Student: The target is a bacterial shikimate kinase, an enzyme of the pathway leading to aromatic amino acids. Its sequence, possibly just one domain, is: MNYYLIGMMGSGKTTIGNLLSKELDHNFFDIDQIIEKNYKTTISNFFEIYGEKKFRDSESSMLKKLNGGIISCGGGIILNNDNISFMKDNGICILLKASTKTLKSRLNGNNSRPLLKQYKDKTKIDKIWKERREKYLYAADYKFNTDQKTPVQIASKIIETIFL

The starting binder is a nanobody: QVQLQESGGGLVQPGGSLRLSCAASGSISSINGMGWYRQVPGKERELVATIMKAGLTFFADSARGRFTISRGNAKNTVYLQMNNLKPEDTAVYYCWSRNYRGPRGDTWGQGTQVTVSS

Co-folded model of the target and the binder:
Amino acid sequence: MNYYLIGMMGSGKTTIGNLLSKELDHNFFDIDQIIEKNYKTTISNFFEIYGEKKFRDSESSMLKKLNGGIISCGGGIILNNDNISFMKDNGICILLKASTKTLKSRLNGNNSRPLLKQYKDKTKIDKIWKERREKYLYAADYKFNTDQKTPVQIASKIIETIFL
Amino acid sequence: QVQLQESGGGLVQPGGSLRLSCAASGSISSINGMGWYRQVPGKERELVATIMKAGLTFFADSARGRFTISRGNAKNTVYLQMNNLKPEDTAVYYCWSRNYRGPRGDTWGQGTQVTVSS
Repeated sequence: MNYYLIGMMGSGKTTIGNLLSKELDHNFFDIDQIIEKNYKTTISNFFEIYGEKKFRDSESSMLKKLNGGIISCGGGIILNNDNISFMKDNGICILLKASTKTLKSRLNGNNSRPLLKQYKDKTKIDKIWKERREKYLYAADYKFNTDQKTPVQIASKIIETIFL
Repeated sequence: QVQLQESGGGLVQPGGSLRLSCAASGSISSINGMGWYRQVPGKERELVATIMKAGLTFFADSARGRFTISRGNAKNTVYLQMNNLKPEDTAVYYCWSRNYRGPRGDTWGQGTQVTVSS
């Protein structure tokens, strides 16, 4: 069974995914980290060297290869409708929601330079959310608000709702 | 395969306490969630408490604040401490375990009766 974590950058997908993996004894995969390891570069440098199209192709290819675990997906995974269809057919999509105010706060306070390069400008977070909102909501089987909650509180709610 | 054995049930007066034990045997390395459900005749089993592999715990609203759940030293035994027991806590209590790593499967104990009565 695949459990896909989706949401904007700064929503806590990797942190919460690791907590779920430990409690549930599931494999944990982070698609962005796997791509970075395979190409020995950051996502930001990947875009500069190979371009966005190559990244989106690599992202979709990796999504289809991963099986059996908790899978942290990049913020743009839902931009390709084939990815949405694949995730719906092969597992459960879990949306981690945060207000744009919360996302801005987390990106500013948490060494946001690498995440800024991925989105090019963090002041555009409101615009990016507005453009992606409907795709996130359509893809999600479950939605969890992360505003003013710790990663442990969110992981606990996810386990209580889906795994108990 | 996993086998579960409960103990510690019995008759107790309202306000009293009981401690349930559940010992797991067999393929215990595959267990990542353990806990208790309870069942009143004619009703569905309901969750009472669960403890996860890394220590997160979950309680039904009716149990929160009165019951605690813990693991033994060997990690293959789980305890439910039930305090301030009420007549509505009367039920068969089933130990439960789940493997979250592979194909999802639940294992149930035989059950132990808890009766809270004057």

Where does it sit?

Tutor: Against two target helices, one carrying K22, E23 and L24, the other S156, I159, E160 and F163, and against the adjoining loop residues D25 and L164. The nanobody's CDR2 and CDR3 make the contacts. Numbering is sequential along each chain, with no antibody scheme. All structures and binding effects here are computed, not measured.

Student: Take the starting nanobody as the reference, the best design so far. What does M52S/R98M do to it?

Tutor: M52, in CDR2, rests against the target's E23 and I159, while R98, in CDR3, hydrogen-bonds to the backbone of the target's F163. The design ranks far worse, and no reliable complex emerges. Serine offers less nonpolar surface and methionine cannot donate that bond, but either change could be responsible.

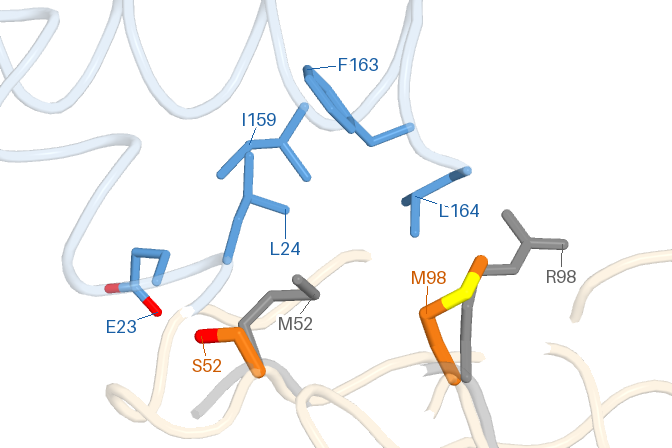
M52S/R98M overlaid on the reference pose near target E23, I159 and F163, with old side chains gray, new ones orange and target residues blue. In every panel, a dashed line is a polar contact in that particular model; the text goes by what most predictions agree on, which may be fewer bonds.

Student: What about F58N?

Tutor: F58, in CDR2, covers the target's S156, I159, E160 and L164. The predicted effect is strongly negative, and the nanobody's placement becomes uncertain. A small polar amide is probably a poor partner for the hydrocarbon side chains of I159 and L164.

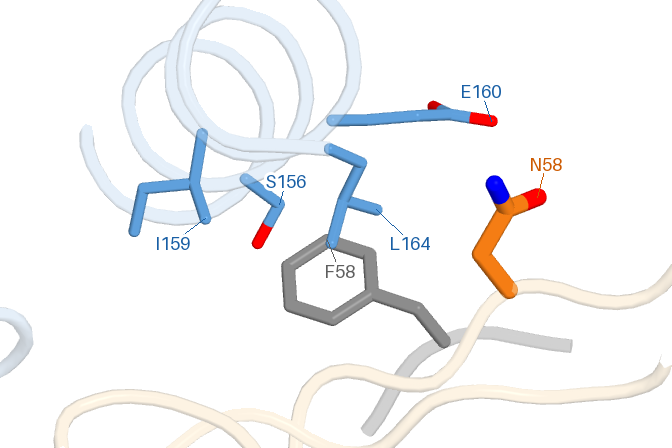
F58N beside target S156, I159, E160 and L164.

Student: And L56Y/Y100S?

Tutor: L56, in CDR2, touches the target's E23 and S156. Y100, in CDR3, lies against the target's L24 and F163 and hydrogen-bonds to the F163 backbone. This pair is predicted to be very damaging, leaving no dependable pose. Tyrosine may crowd position 56, or serine may leave a gap at 100.

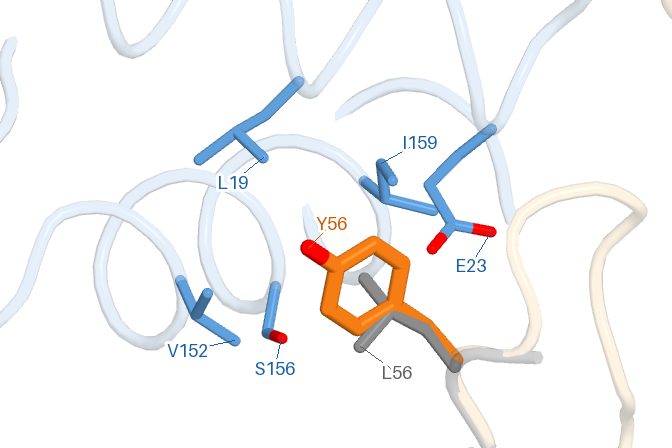
L56Y overlaid on the reference pose, among target L19, E23, V152, S156 and I159.

Student: How does Y100P fare?

Tutor: It replaces that same ring beside the target's L24 and F163, and the design ranks lower. The pose is too uncertain to read contacts from. Proline has little reach and restricts the backbone, either of which could matter.

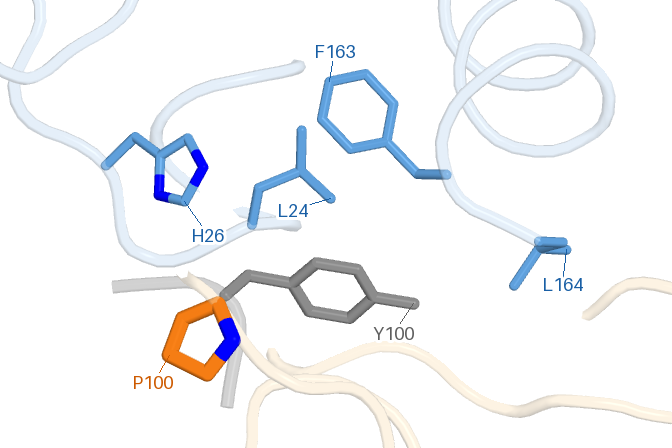
Y100P with target L24, H26, F163 and L164.

Student: And Y100M?

Tutor: Again the tyrosine's packing and hydrogen bond are at stake. The change is predicted to be tolerated, ranking about level, so the reference stays. Methionine keeps contact with the target's F163, though not L24 or the hydrogen bond, and the binder's N32 gains a bond to the L24 backbone. A long nonpolar side chain apparently can stand in for the ring.

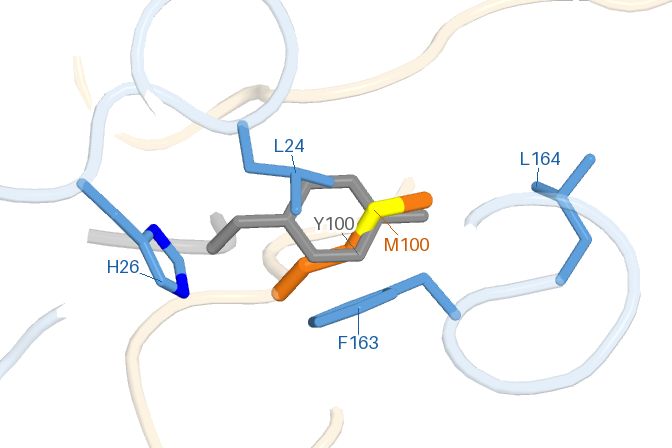
Y100M with target L24, H26, F163 and L164.

Student: What happens with F58I?

Tutor: The phenylalanine spans the target's S156, I159, E160 and L164. With isoleucine the design ranks better and becomes the reference. I58 meets the same residues, and the binder's W96 now reaches L164. A compact, branched side chain probably keeps the nonpolar match while letting its neighbors settle closer.

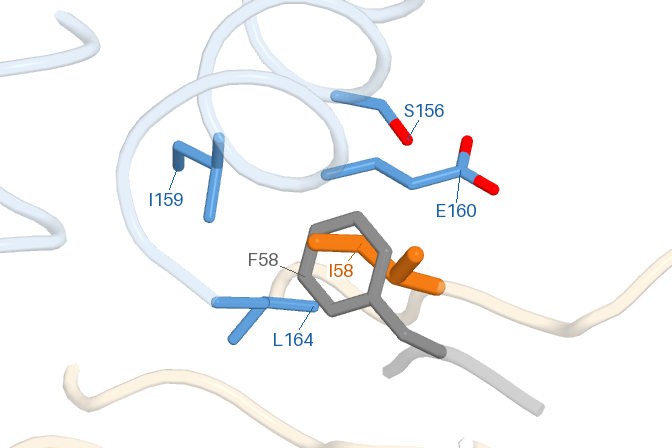
F58I against target S156, I159, E160 and L164.

Student: On that reference, what about L56S/T57S?

Tutor: L56 now nestles among the target's E23, A155, S156 and I159, and its backbone hydrogen-bonds to E23. Its neighbor T57 only grazes S156. The design ranks far lower and has no trustworthy pose. Given the leucine's larger footprint, I suspect its loss, though neither change appears alone.

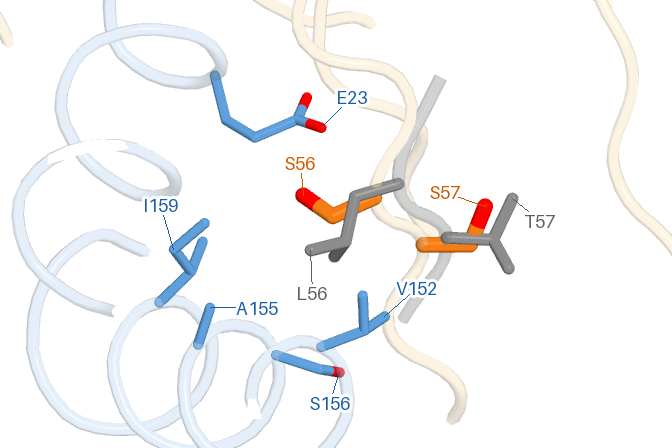
L56S/T57S overlaid on the reference pose, near target E23, A155, S156 and I159.

Student: What does M52F do?

Tutor: M52 contacts the target's E23 and I159. The predicted effect is about neutral, and the change is not kept. The ring adds the target's L24 and L164, but the binder's T50 loses L164 and its R101 stops resting against D25. Gains and losses may cancel.

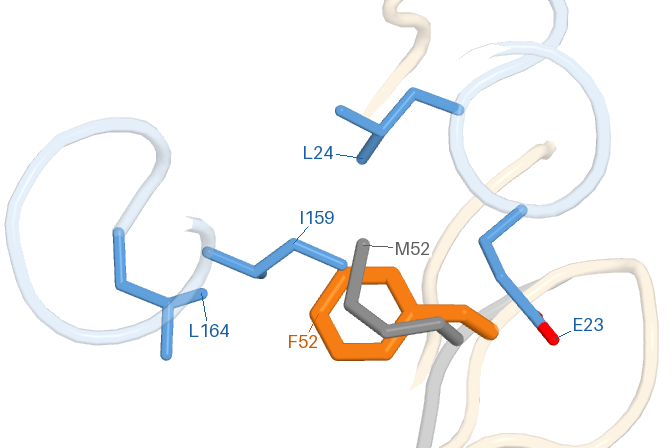
M52F among target E23, L24, I159 and L164.

Student: And N32S?

Tutor: N32, in CDR1, only brushes the target's E23, L24 and D25. The change is predicted to be advantageous and joins F58I in the reference. Serine brushes the same residues just as lightly, so the contacts do not explain the gain.

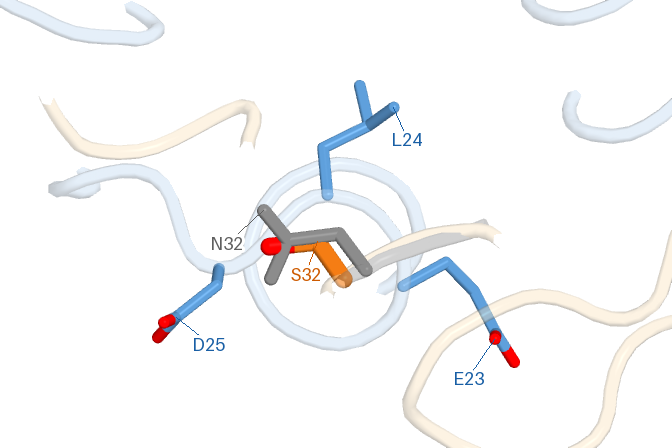
N32S near target E23, L24 and D25.

Student: What about M52F/G102T?

Tutor: M52 still touches the target's E23 and I159, while G102, in CDR3, has no lasting target contact. This design ranks higher, so both changes enter the reference. F52 extends to the target's L24 and L164, and T102 stays clear. The binder's S32 now lies against L24 and hydrogen-bonds to its backbone, and L56 gains packing with I159, although T50 loses L164.

Student: Which change deserves the credit?

Tutor: That remains open. M52F alone was neutral, but before N32S was present. The ring may work better alongside serine, or threonine may steady CDR3.

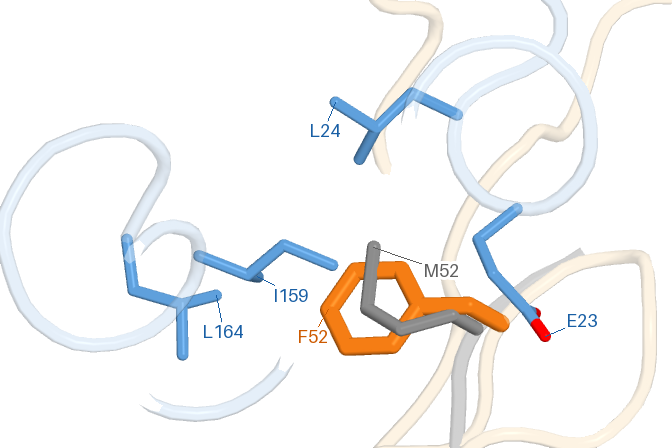
M52F, from the M52F/G102T design, with target E23, L24, I159 and L164.

Student: How about A54D?

Tutor: A54, in CDR2, sits against the target's K22 and E23, its backbone hydrogen-bonded to E23. The predicted effect is sharply negative. The nanobody takes a different pose, with D54 forming a salt bridge to the target's K65. Repulsion from E23 plausibly disfavors the original arrangement, and a salt bridge elsewhere need not make up for that.

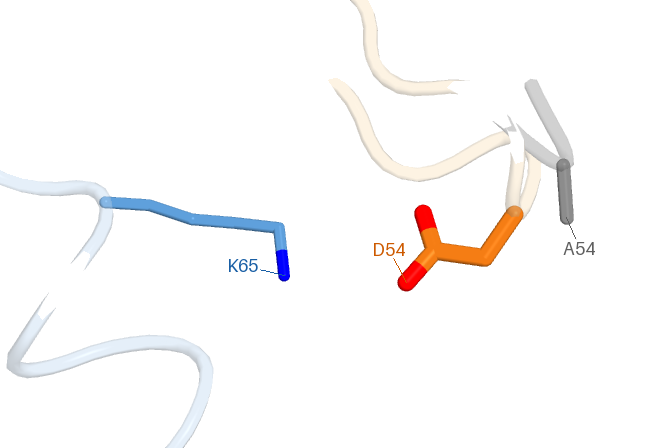
A54D beside target K65, with the earlier binder overlaid on the new pose.

Student: And R98M by itself?

Tutor: R98 donates a hydrogen bond to the backbone of the target's F163. The design ranks worse. Methionine makes no persistent contact, and the binder's L56 loses the target's A155. The arginine likely helps anchor CDR3 through a polar group that methionine lacks.

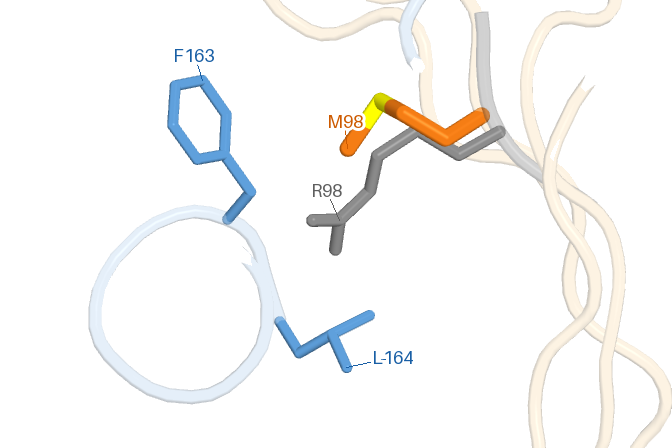
R98M near target F163 and L164.

Student: What comes of K53Q/L56R?

Tutor: K53, in CDR2, touches the target's E23 and D25, forms a salt bridge with D25 and shares a backbone-to-backbone hydrogen bond with E23. L56 occupies its spot among E23, A155, S156 and I159. Together the changes are predicted to be severely damaging, and no convincing complex forms. One removes a charge pair and the other brings charge to a partly nonpolar spot, so both are suspects.

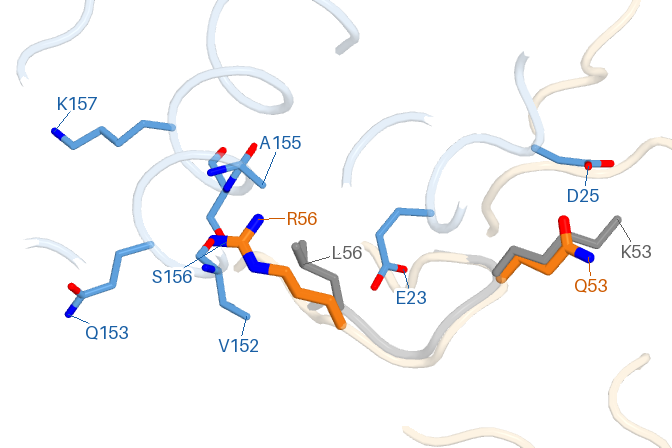
K53Q/L56R overlaid on the reference pose, near target E23, D25, A155 and S156.

Student: And S32G/Y100K?

Tutor: S32 and Y100 both contact the target's L24, with hydrogen bonds to the backbones of L24 and F163 respectively. The design ranks much lower. Glycine merely skims E23 and L24, while K100 turns to the target's D25 for a salt bridge and makes a backbone hydrogen bond to H26. The binder's R98 gains packing with F163 and P103 meets the target's M1, but L56 loses A155 and R101 loses its salt bridge and backbone bond with D25. Lysine may simply displace that arginine, though glycine's share of the loss is unknown.

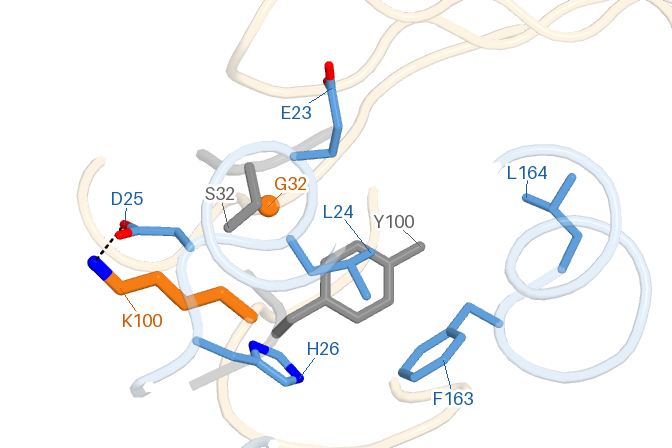
S32G/Y100K with target E23, L24, D25, H26 and F163.

Student: What does A54H do?

Tutor: The alanine is tucked against the target's K22 and E23. With histidine, the predicted effect is negative. H54 keeps the backbone bond to E23 and adds one to the K22 backbone, but no longer packs against E23. The binder's S32 loses its bond to L24, and F52 loses L164, which the binder's L47 now touches. The larger side chain seems to nudge the interface out of place.

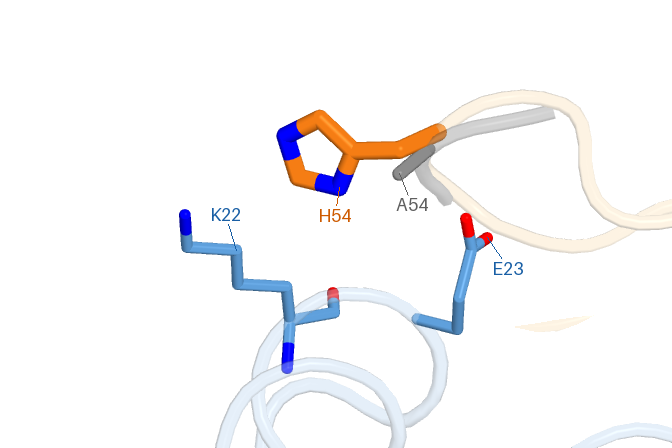
A54H beside target K22 and E23.

Student: How does Y100P fare on the current reference?

Tutor: Y100 still touches the target's L24 and F163 and bonds to the F163 backbone. The design ranks worse. Proline only grazes the target's H26, and the binder's R98 shifts from F163 to L24. L47 gains L164, but L56 loses A155 and R101 its bond to the D25 backbone. Unlike methionine, proline probably cannot reach F163, and it may reshape the loop.

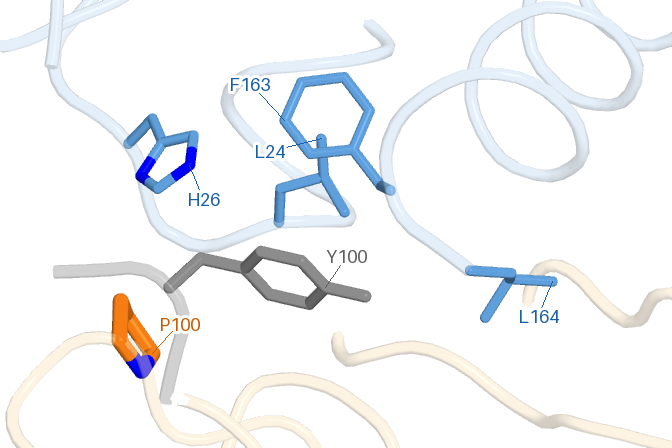
Y100P in this reference, with target L24, H26, F163 and L164.

Student: And I58F/R101A?

Tutor: I58 covers the target's S156, I159, E160 and L164. R101, in CDR3, lies against the target's D25, forms a salt bridge with it, and hydrogen-bonds to its backbone and to N27. The pair is predicted to be highly damaging. F58 retains only E160 and L164, and A101 just brushes H26. The binder's L56 loses A155 and I159, and W96 loses L164. The ring's poorer fit agrees with the earlier F58I result, but the arginine's contribution cannot be separated out.

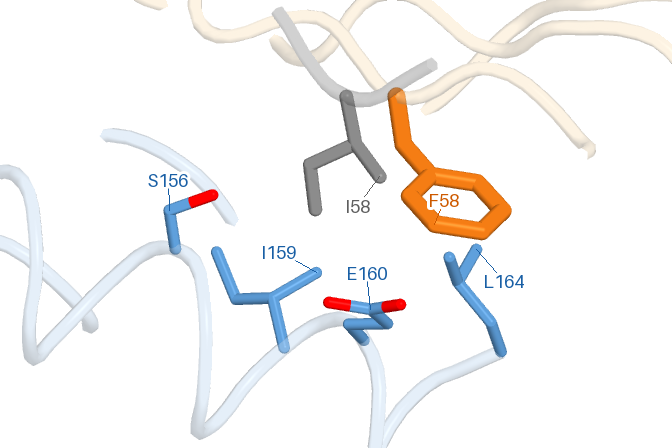
I58F against target S156, I159, E160 and L164.

Student: Which design is best overall?

Tutor: The one carrying N32S/M52F/F58I/G102T. It ranks far better than the start, and its interface is predicted with confidence. Its sequence is: QVQLQESGGGLVQPGGSLRLSCAASGSISSISGMGWYRQVPGKERELVATIFKAGLTIFADSARGRFTISRGNAKNTVYLQMNNLKPEDTAVYYCWSRNYRTPRGDTWGQGTQVTVSS

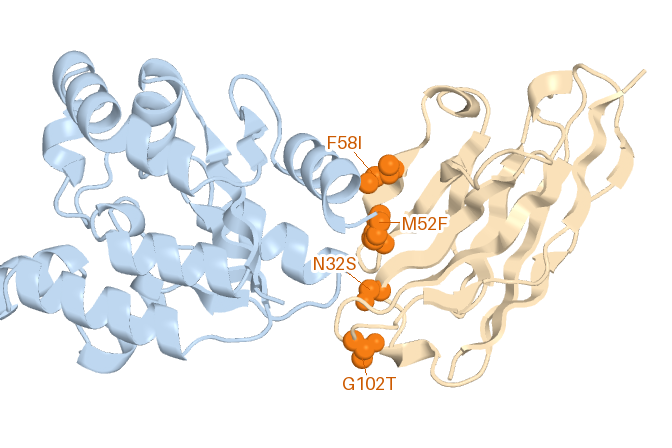
The whole final complex, with the target pale blue, the binder pale orange and side chains differing from the start as orange spheres.

Student: So what does this target want from a binder?

Tutor: The predictions favor nonpolar side chains over the target's L24, I159, F163 and L164. On the binder, that means isoleucine at 58 in preference to phenylalanine, phenylalanine or methionine at 52, and tyrosine at 100, where methionine is tolerated in the starting design. Leucine at 56 looks worth keeping, though it is only ever replaced alongside another change.

Around that patch, they favor serine at 32, a small alanine at 54 as the CDR2 backbone bonds to the target's E23, and arginine at 98 for the F163 backbone. K53 and R101 complement the target's D25, although neither is changed alone. T102 is carried along with no clear role.

They argue against asparagine at 58, proline at 100, methionine at 98, and acidic or bulky residues at 54. A new salt bridge or hydrogen bond is no predicted bargain when it costs contacts already in place.